Q: What is the target, and where does the binder sit?

A: It is a carboxyltransferase domain-containing protein from Actinomycetes, possibly just one domain of it. A 67-residue minibinder lies against a patch of its loops, strands and helices. All structures and binding effects here come from computation, with nothing measured.

Q: The target sequence is: MVPPRPLTALRVAPGPRADWFSPAAAHALTSTSWTVQPASDRTGVRLGGNALGRRIGDLPSEPTVIGAIQVPPDGQPIVLGPDAGVSGGYPVLAVVLDADVDALAQVRPGEQVRFRWA

The starting binder is: SIEEFLKLLKENGASEKELEKFRGFIEKNEKQFEAHKEAYKNDPKQLARAYSSYYFRKYGEKPSIFQ

Here is the predicted structure of the unmutated complex.
């Protein structure tokens, strides 16, 4: 079986709410092979995999940035796209570096992505 | 303020060279800096972390606050 392209991990920086996550969650982000979900679009790339744990609590609105990795209560990350609105209620663990965002946009549903801390 | 932000970066190990890079980045991206200030107005440490994350994303250069 020929592995999907690309196999290079996408680089991420710590997000604005990285302190809402345990070291175990930060490790899981980069140790999981994430499957791109069929419902992905220009508002966000939805990922399936090993659910990420997060802190419970009220979260003020934050500026939206392309490549922000939001973690909803179900622990399945959403990477914000160019049409994402104002960030509402979900903490951002990490952000994909600007240089790597285009590679993520080329990944098709069913394909795998990996992240690494830059 | 910009000066309070830069003071926190210095306290977290930023060199004068790094502080000048951040000042230049803020001047070129004032709209985003103002948005970050409003979002984190009650938490200067979170402002420093969040804006440094934005800097890191744009340049690929790891700020001292994350080292």
């Amino acid at each position: 079986m020929v592995p999907p392209r690309p196999l290079t991990a996408l680089r991420v920086a710590p997000g604005p709410r990285a302190d809402w996550f345990s070291p175990a969650a930060a490790h899981a982000l980069t140790s999981t092979s994430w499957t791109v979900q069929p419902a992905s679009d220009r508002t966000g790339v939805r990922l399936g995999g090993n659910a990420l744990g997060r802190r419970i609590g009220d979260l003020p609105s934050e500026p939206t940035v392309i490549g922000a990795i939001q973690v909803p209560p179900d622990g399945q990350p959403i990477v914000l796209g160019p049409d994402a609105g104002v960030s509402g209620g979900y903490p951002v663990l990490a952000v994909v570096l600007d240089a790597d965002v285009d590679a993520l946009a080329q990944v098709r549903p069913g394909e795998q992505v990996r992240f690494r801390w830059a | 303020s910009i000066e309070e932000f830069l003071k926190l970066l210095k306290e977290n190990g930023a060199s004068e060279k790094e502080l000048e890079k951040f000042r230049g980045f803020i001047e070129k991206n004032e709209k985003q800096f103002e948005a970050h200030k409003e979002a984190y107005k009650n938490d200067p440490k979170q402002l420093a972390r969040a804006y440094s994350s934005y800097y890191f994303r744009k340049y690929g250069e790891k700020p001292s606050i994350f080292q």

Which parts meet?

A: The binder's third helix rests on target Glu62 and Pro63. Its fourth runs past target Ala13 to Arg17 and reaches Val65, Val95, Leu97, Asp98 and Ala118. Each variant is compared with the parent sequence, meaning the best design so far.

Q: What's the likely effect of Q32N+A50I?

A: A large predicted loss in binding, with no reliable pose. In the parent, binder Gln32 only grazes target Pro63 to Val65, while Ala50 sits against target Pro16. Isoleucine may crowd that proline, though the swaps can't be judged separately.

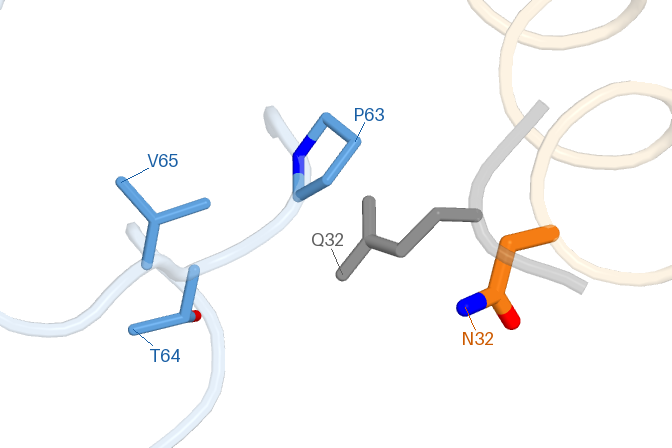
Q32N overlaid on the parent's pose near target Pro63, Thr64 and Val65, with the old side chain gray, the new one orange and target residues blue. The close-ups each come from a single predicted structure, whose polar contacts are dashed; the text follows the consensus of the predictions, so the two can differ.

Q: What does A35W+R57K do to the strength of the complex?

A: It is predicted to weaken it greatly, leaving the pose uncertain. Binder Arg57 lies along target Val65, Val95 and Leu97, hydrogen-bonds to Ile66's backbone and forms a salt bridge with Asp98. Lysine keeps the charge but has fewer hydrogen-bonding options. Tryptophan may also be too bulky where binder Ala35 meets target Pro63.

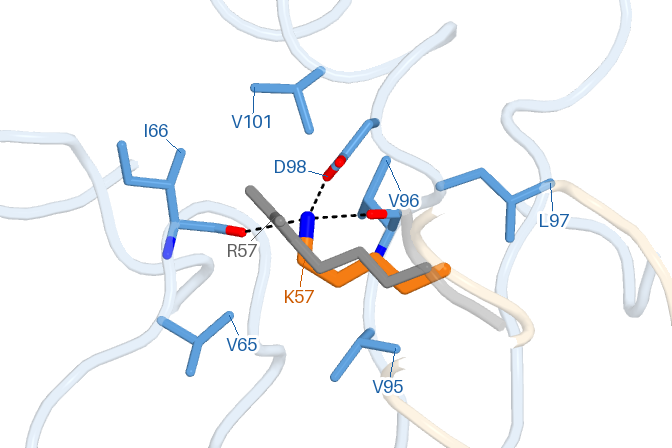
R57K beside target Val65, Val95, Leu97 and Asp98.

Q: Does R57H+F66L give the target a stronger partner than the parent sequence?

A: No, a much weaker one is predicted, with no dependable placement. Histidine lacks arginine's reach and is mostly uncharged, while leucine removes the ring that binder Phe66 lays on target Pro14. Either could matter.

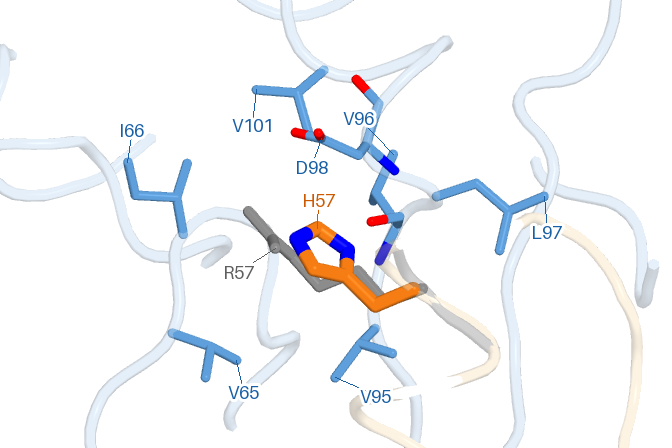
R57H overlaid on the parent's pose near target Val65, Val95 and Asp98.

Q: What's the likely effect of Q46Y+R57V?

A: A steep predicted loss, and no trustworthy pose. Binder Gln46 hydrogen-bonds to the backbone of target Pro16 and leans on Arg17, which a rigid ring may not manage. Valine branches close to the backbone and suits helices poorly.

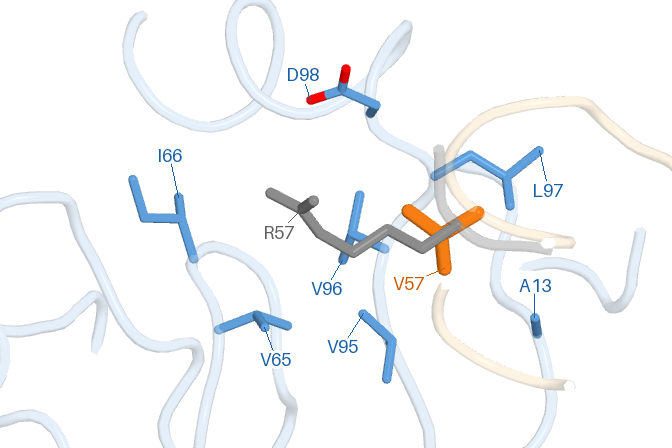
R57V among target Val65, Val95, Leu97 and Asp98.

Q: How does R49K+R57I affect the strength of the complex?

A: It weakens it sharply in the prediction, and the pose is unresolved. Binder Arg49 has no lasting target contact, so suspicion falls on Ile57, which is branched and cannot bridge to target Asp98.

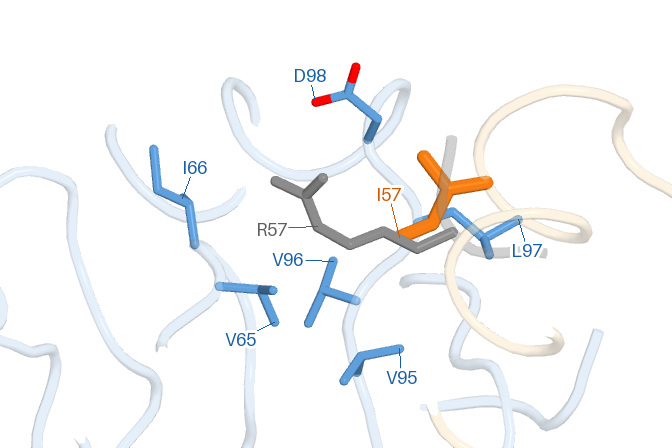
R57I overlaid on the parent's pose near target Val95, Leu97 and Asp98.

Q: Does F56Y+K62R make a stronger partner?

A: No, a far weaker one is expected, with no convincing pose. Binder Phe56 covers target Ala13, Pro14, Leu97 and Ala118, and binder Lys62 just brushes Ala118. Both swaps are conservative, and these contacts don't explain the drop.

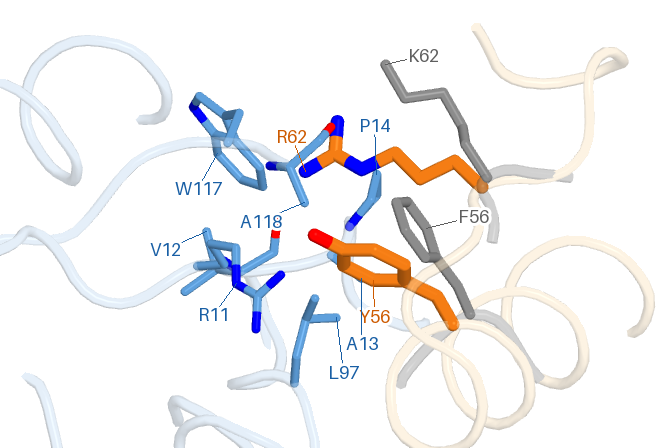
F56Y+K62R overlaid on the parent's pose near target Ala13, Pro14 and Ala118.

Q: What's the likely effect of F56Y+R57L?

A: A large predicted loss, again without a settled pose. Tyrosine keeps the binder's ring at 56. Leucine matches target Val95 and Leu97 chemically, but retains bulk while giving up arginine's polar bonds, possibly a poor trade.

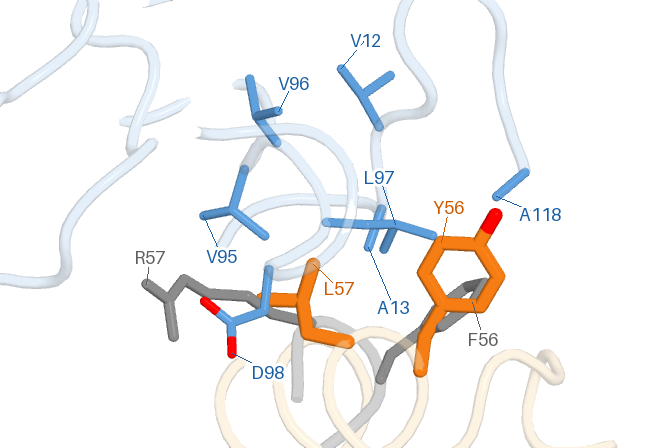
F56Y+R57L overlaid on the parent's pose near target Ala13, Val95, Leu97 and Asp98.

Q: What does Q46D+R49Y do to the complex?

A: It weakens predicted binding, and the pose is doubtful. Aspartate is shorter than binder Gln46 and cannot donate a hydrogen bond to the backbone of target Pro16. Tyr49 replaces a residue with no regular contact, so its role is unclear.

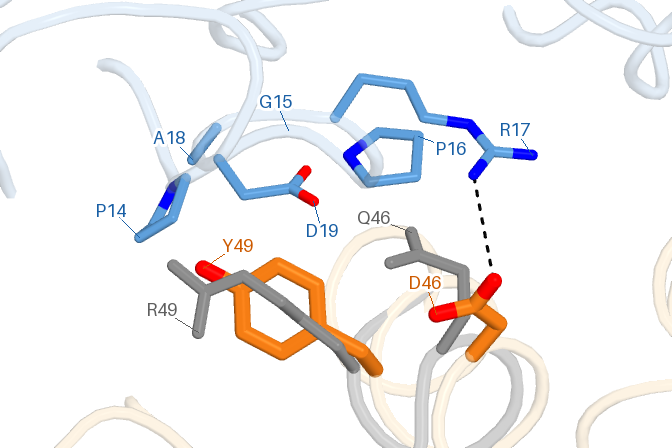
Q46D+R49Y beside target Pro16, Arg17 and Asp19.

Q: Does Y54M+R57L give the target a stronger partner?

A: No, a much weaker one is predicted, with no reliable placement. Binder Tyr54 and Arg57 both rest on target Val65, so replacing both may undermine that part of the interface.

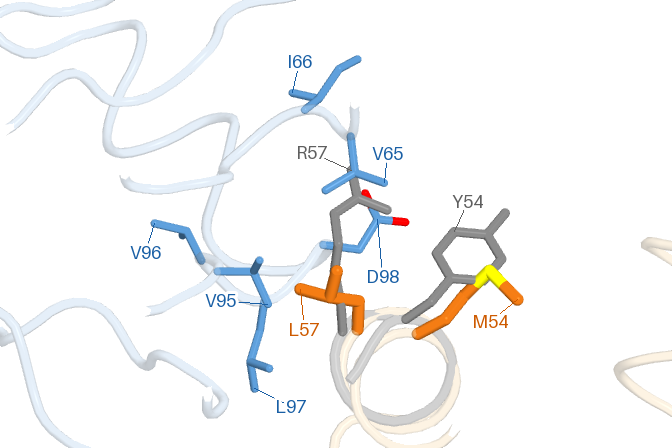
Y54M+R57L overlaid on the parent's pose near target Val65, Val95 and Asp98.

Q: What's the likely effect of H36M+R57A?

A: A predicted gain, making this the parent sequence. Binder Met36 touches target Pro63, as histidine did. Ala57 gives up the salt bridge and the contacts with target Val65 and Ile66, but keeps Val95, Leu97 and a backbone-to-backbone hydrogen bond with Asp98. Binder Tyr54 gains target Pro16 and Val95, while binder Ala39 and Phe66 lose their proline contacts. Alanine may let the helix settle closer, though Met36 could share the credit.

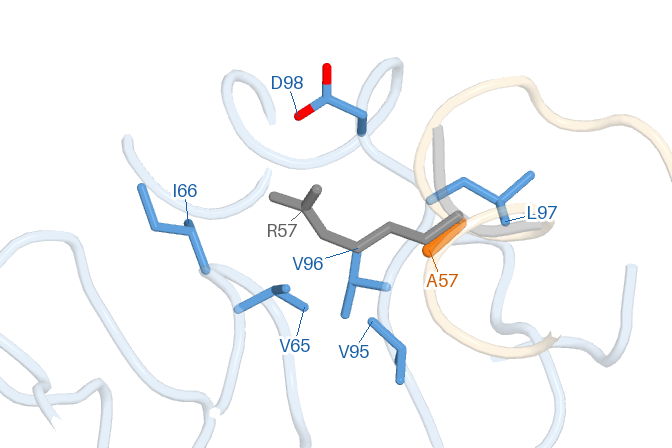
R57A beside target Val95, Leu97 and Asp98.

Q: What does Y54M+F56G do to the strength of the complex?

A: It is predicted to weaken it, and the binder shifts. Binder Tyr54 touches target Pro16, Val65 and Val95 and hydrogen-bonds to Pro63's backbone, whereas methionine keeps only Val65. Gly56 leaves target Pro14 and Ala118 uncovered. New contacts elsewhere apparently don't make up for two missing rings.

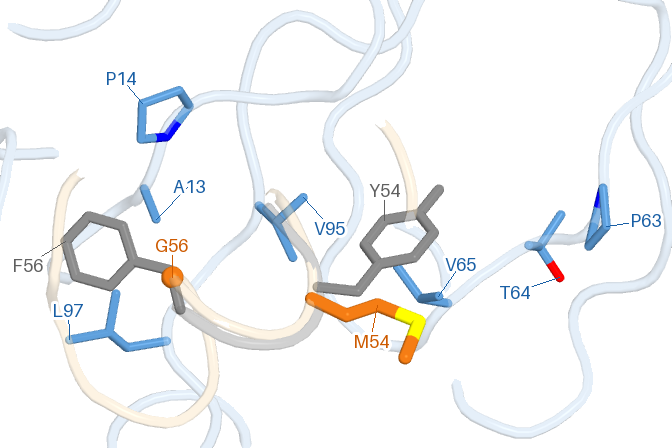
Y54M+F56G near target Ala13, Pro14, Val65 and Val95.

Q: Does A50Q+Y54P make a stronger partner?

A: No, a far weaker one is expected, with an uncertain pose. Proline removes binder Tyr54's ring and probably disrupts the fourth helix. Gln50 may also crowd target Pro16.

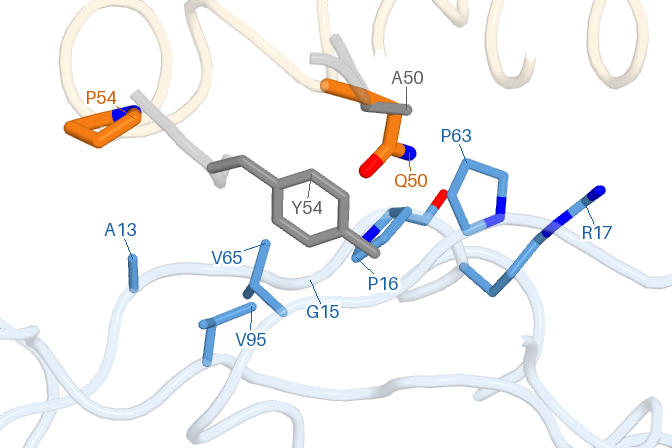
A50Q+Y54P overlaid on the parent's pose near target Pro16, Val65 and Val95.

Q: What's the likely effect of Q32M+A35F?

A: A predicted loss, with a shifted pose. Binder Met32 only skims target Val65. Phe35 keeps target Pro63 and reaches Val86, but its bulk may push the binder out of place.

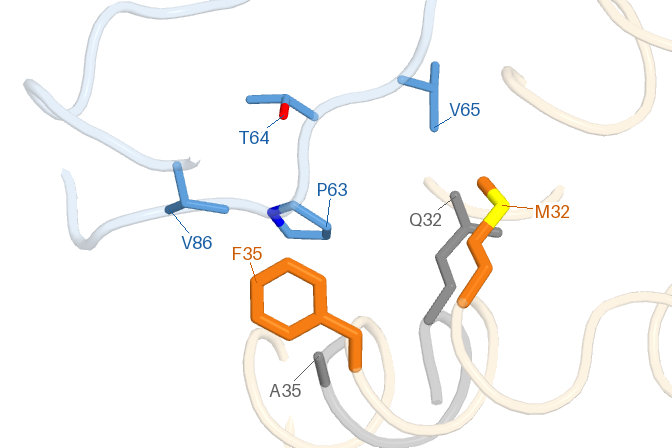
Q32M+A35F beside target Pro63, Val65 and Val86.

Q: What does Q32H+F56Y do to the complex?

A: It strengthens it in the prediction, and both swaps join the parent sequence. Binder His32 rests on target Pro63 and Val65, which glutamine only grazed. Tyr56 keeps target Ala13, Pro14 and Ala118 and adds a hydrogen bond to Ala118's backbone. Both plausibly help, and the earlier losses with F56Y may reflect the accompanying swaps or the older parent.

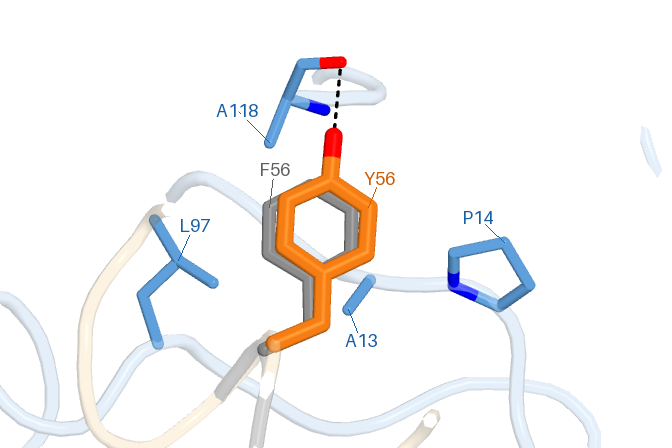
F56Y beside target Ala13, Pro14 and Ala118.

Q: Does M36H+A57I give the target a stronger partner?

A: No, a much weaker one is predicted, with no dependable pose. The starting binder already had His36 against target Pro63, so Ile57 is the likelier cause. Its branching may obstruct the backbone hydrogen bond with target Asp98.

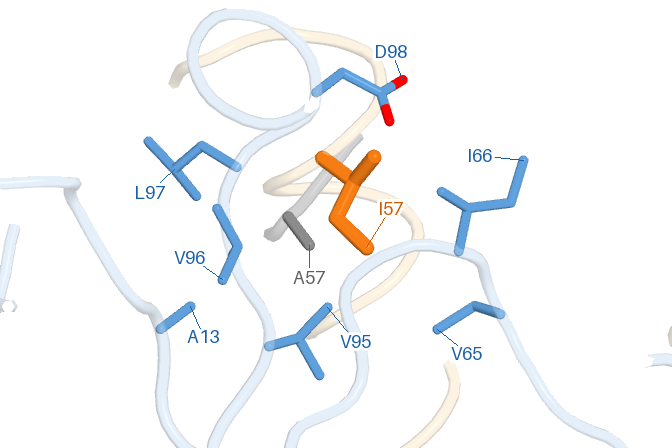
A57I among target Val95, Leu97 and Asp98.

Q: What's the likely effect of M36F+Y56S?

A: A large predicted loss, with the placement in doubt. Serine is probably too short to cover target Ala13 and Pro14 or reach Ala118 as binder Tyr56 does. Phe36 may also fit poorly against target Pro63.

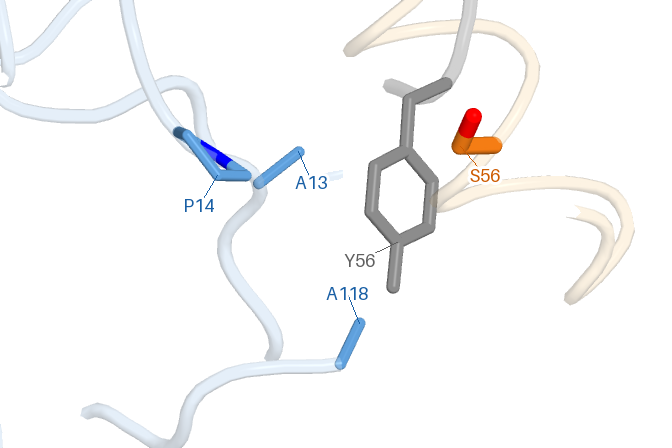
Y56S near target Ala13, Pro14 and Ala118.

Q: How does A35I+Y56M affect the strength of the complex?

A: It is predicted to weaken it greatly. Binder Ile35 still touches target Pro63, and Met56 still meets target Ala13, Pro14 and Ala118, but the hydrogen bond to Ala118 is gone. That, the missing ring or crowding at 35 may be responsible.

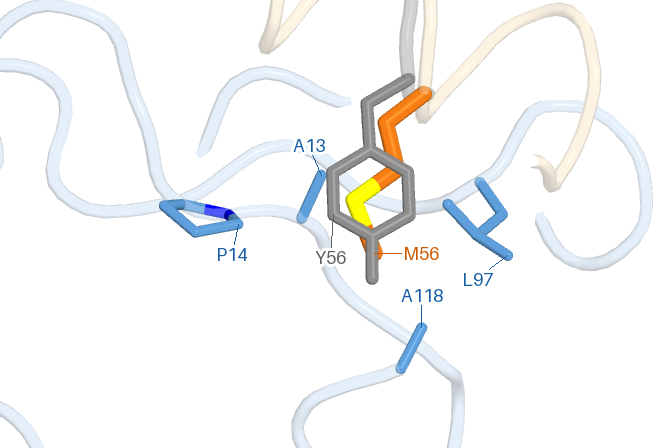
Y56M beside target Ala13, Pro14 and Ala118.

Q: Does E38K+Y51F make a stronger partner?

A: Yes, a stronger one is predicted, and both swaps are kept. Neither binder position has a steady target contact before or after. Binder Phe66 regains target Pro14, while binder Met36 leaves target Pro63. The contacts don't explain the gain, which may be indirect.

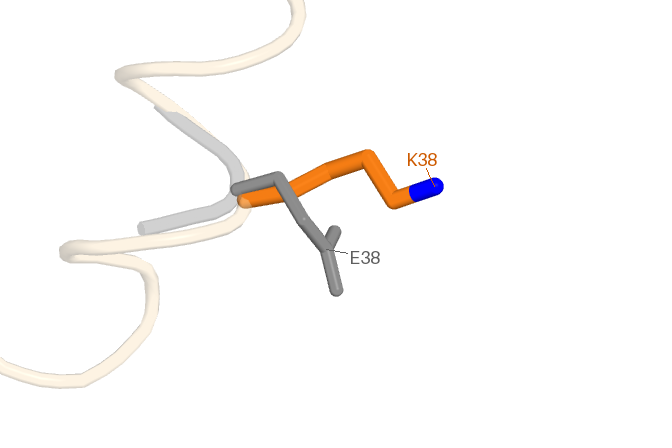
E38K, with no target residue close enough to be drawn.

Q: Which design is best overall?

A: The one carrying Q32H+H36M+E38K+Y51F+F56Y+R57A. It is predicted to bind far better than the start, and its interface is modelled with confidence.

Its sequence is: SIEEFLKLLKENGASEKELEKFRGFIEKNEKHFEAMKKAYKNDPKQLARAFSSYYYAKYGEKPSIFQ

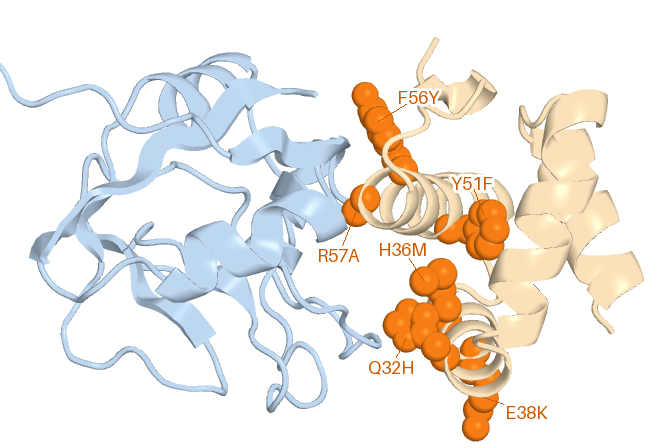
The final complex, with the target pale blue, the binder pale orange and side chains that differ from the start as orange spheres.

Q: What does this target want from a binder?

A: The predictions favor a fourth helix that combines small residues with aromatic rings. Binder Ala50 sits on target Pro16, and Ala57 on target Val95 and Leu97, its backbone bonded to Asp98. Binder Tyr54 spans target Pro16, Val65 and Val95, while Tyr56 covers target Ala13 and Pro14 and bonds to Ala118.

Polar side chains secure the rest. Binder Gln46 and Ser53 hydrogen-bond to the backbones of target Pro16 and Pro14, Tyr40 bonds to target Arg17 and Glu62, and Lys58 pairs with target Asp98. Against target Pro63, the predictions favor binder His32 and a small Ala35.

They disfavor bulk at binder positions 35 and 50, losing the rings at 54 and 56, and replacing Gln46. At 57 arginine is tolerated, but lysine, histidine, valine, leucine and isoleucine all appear only in much weaker predicted binders. Since swaps always come in pairs, each of these preferences is an inference.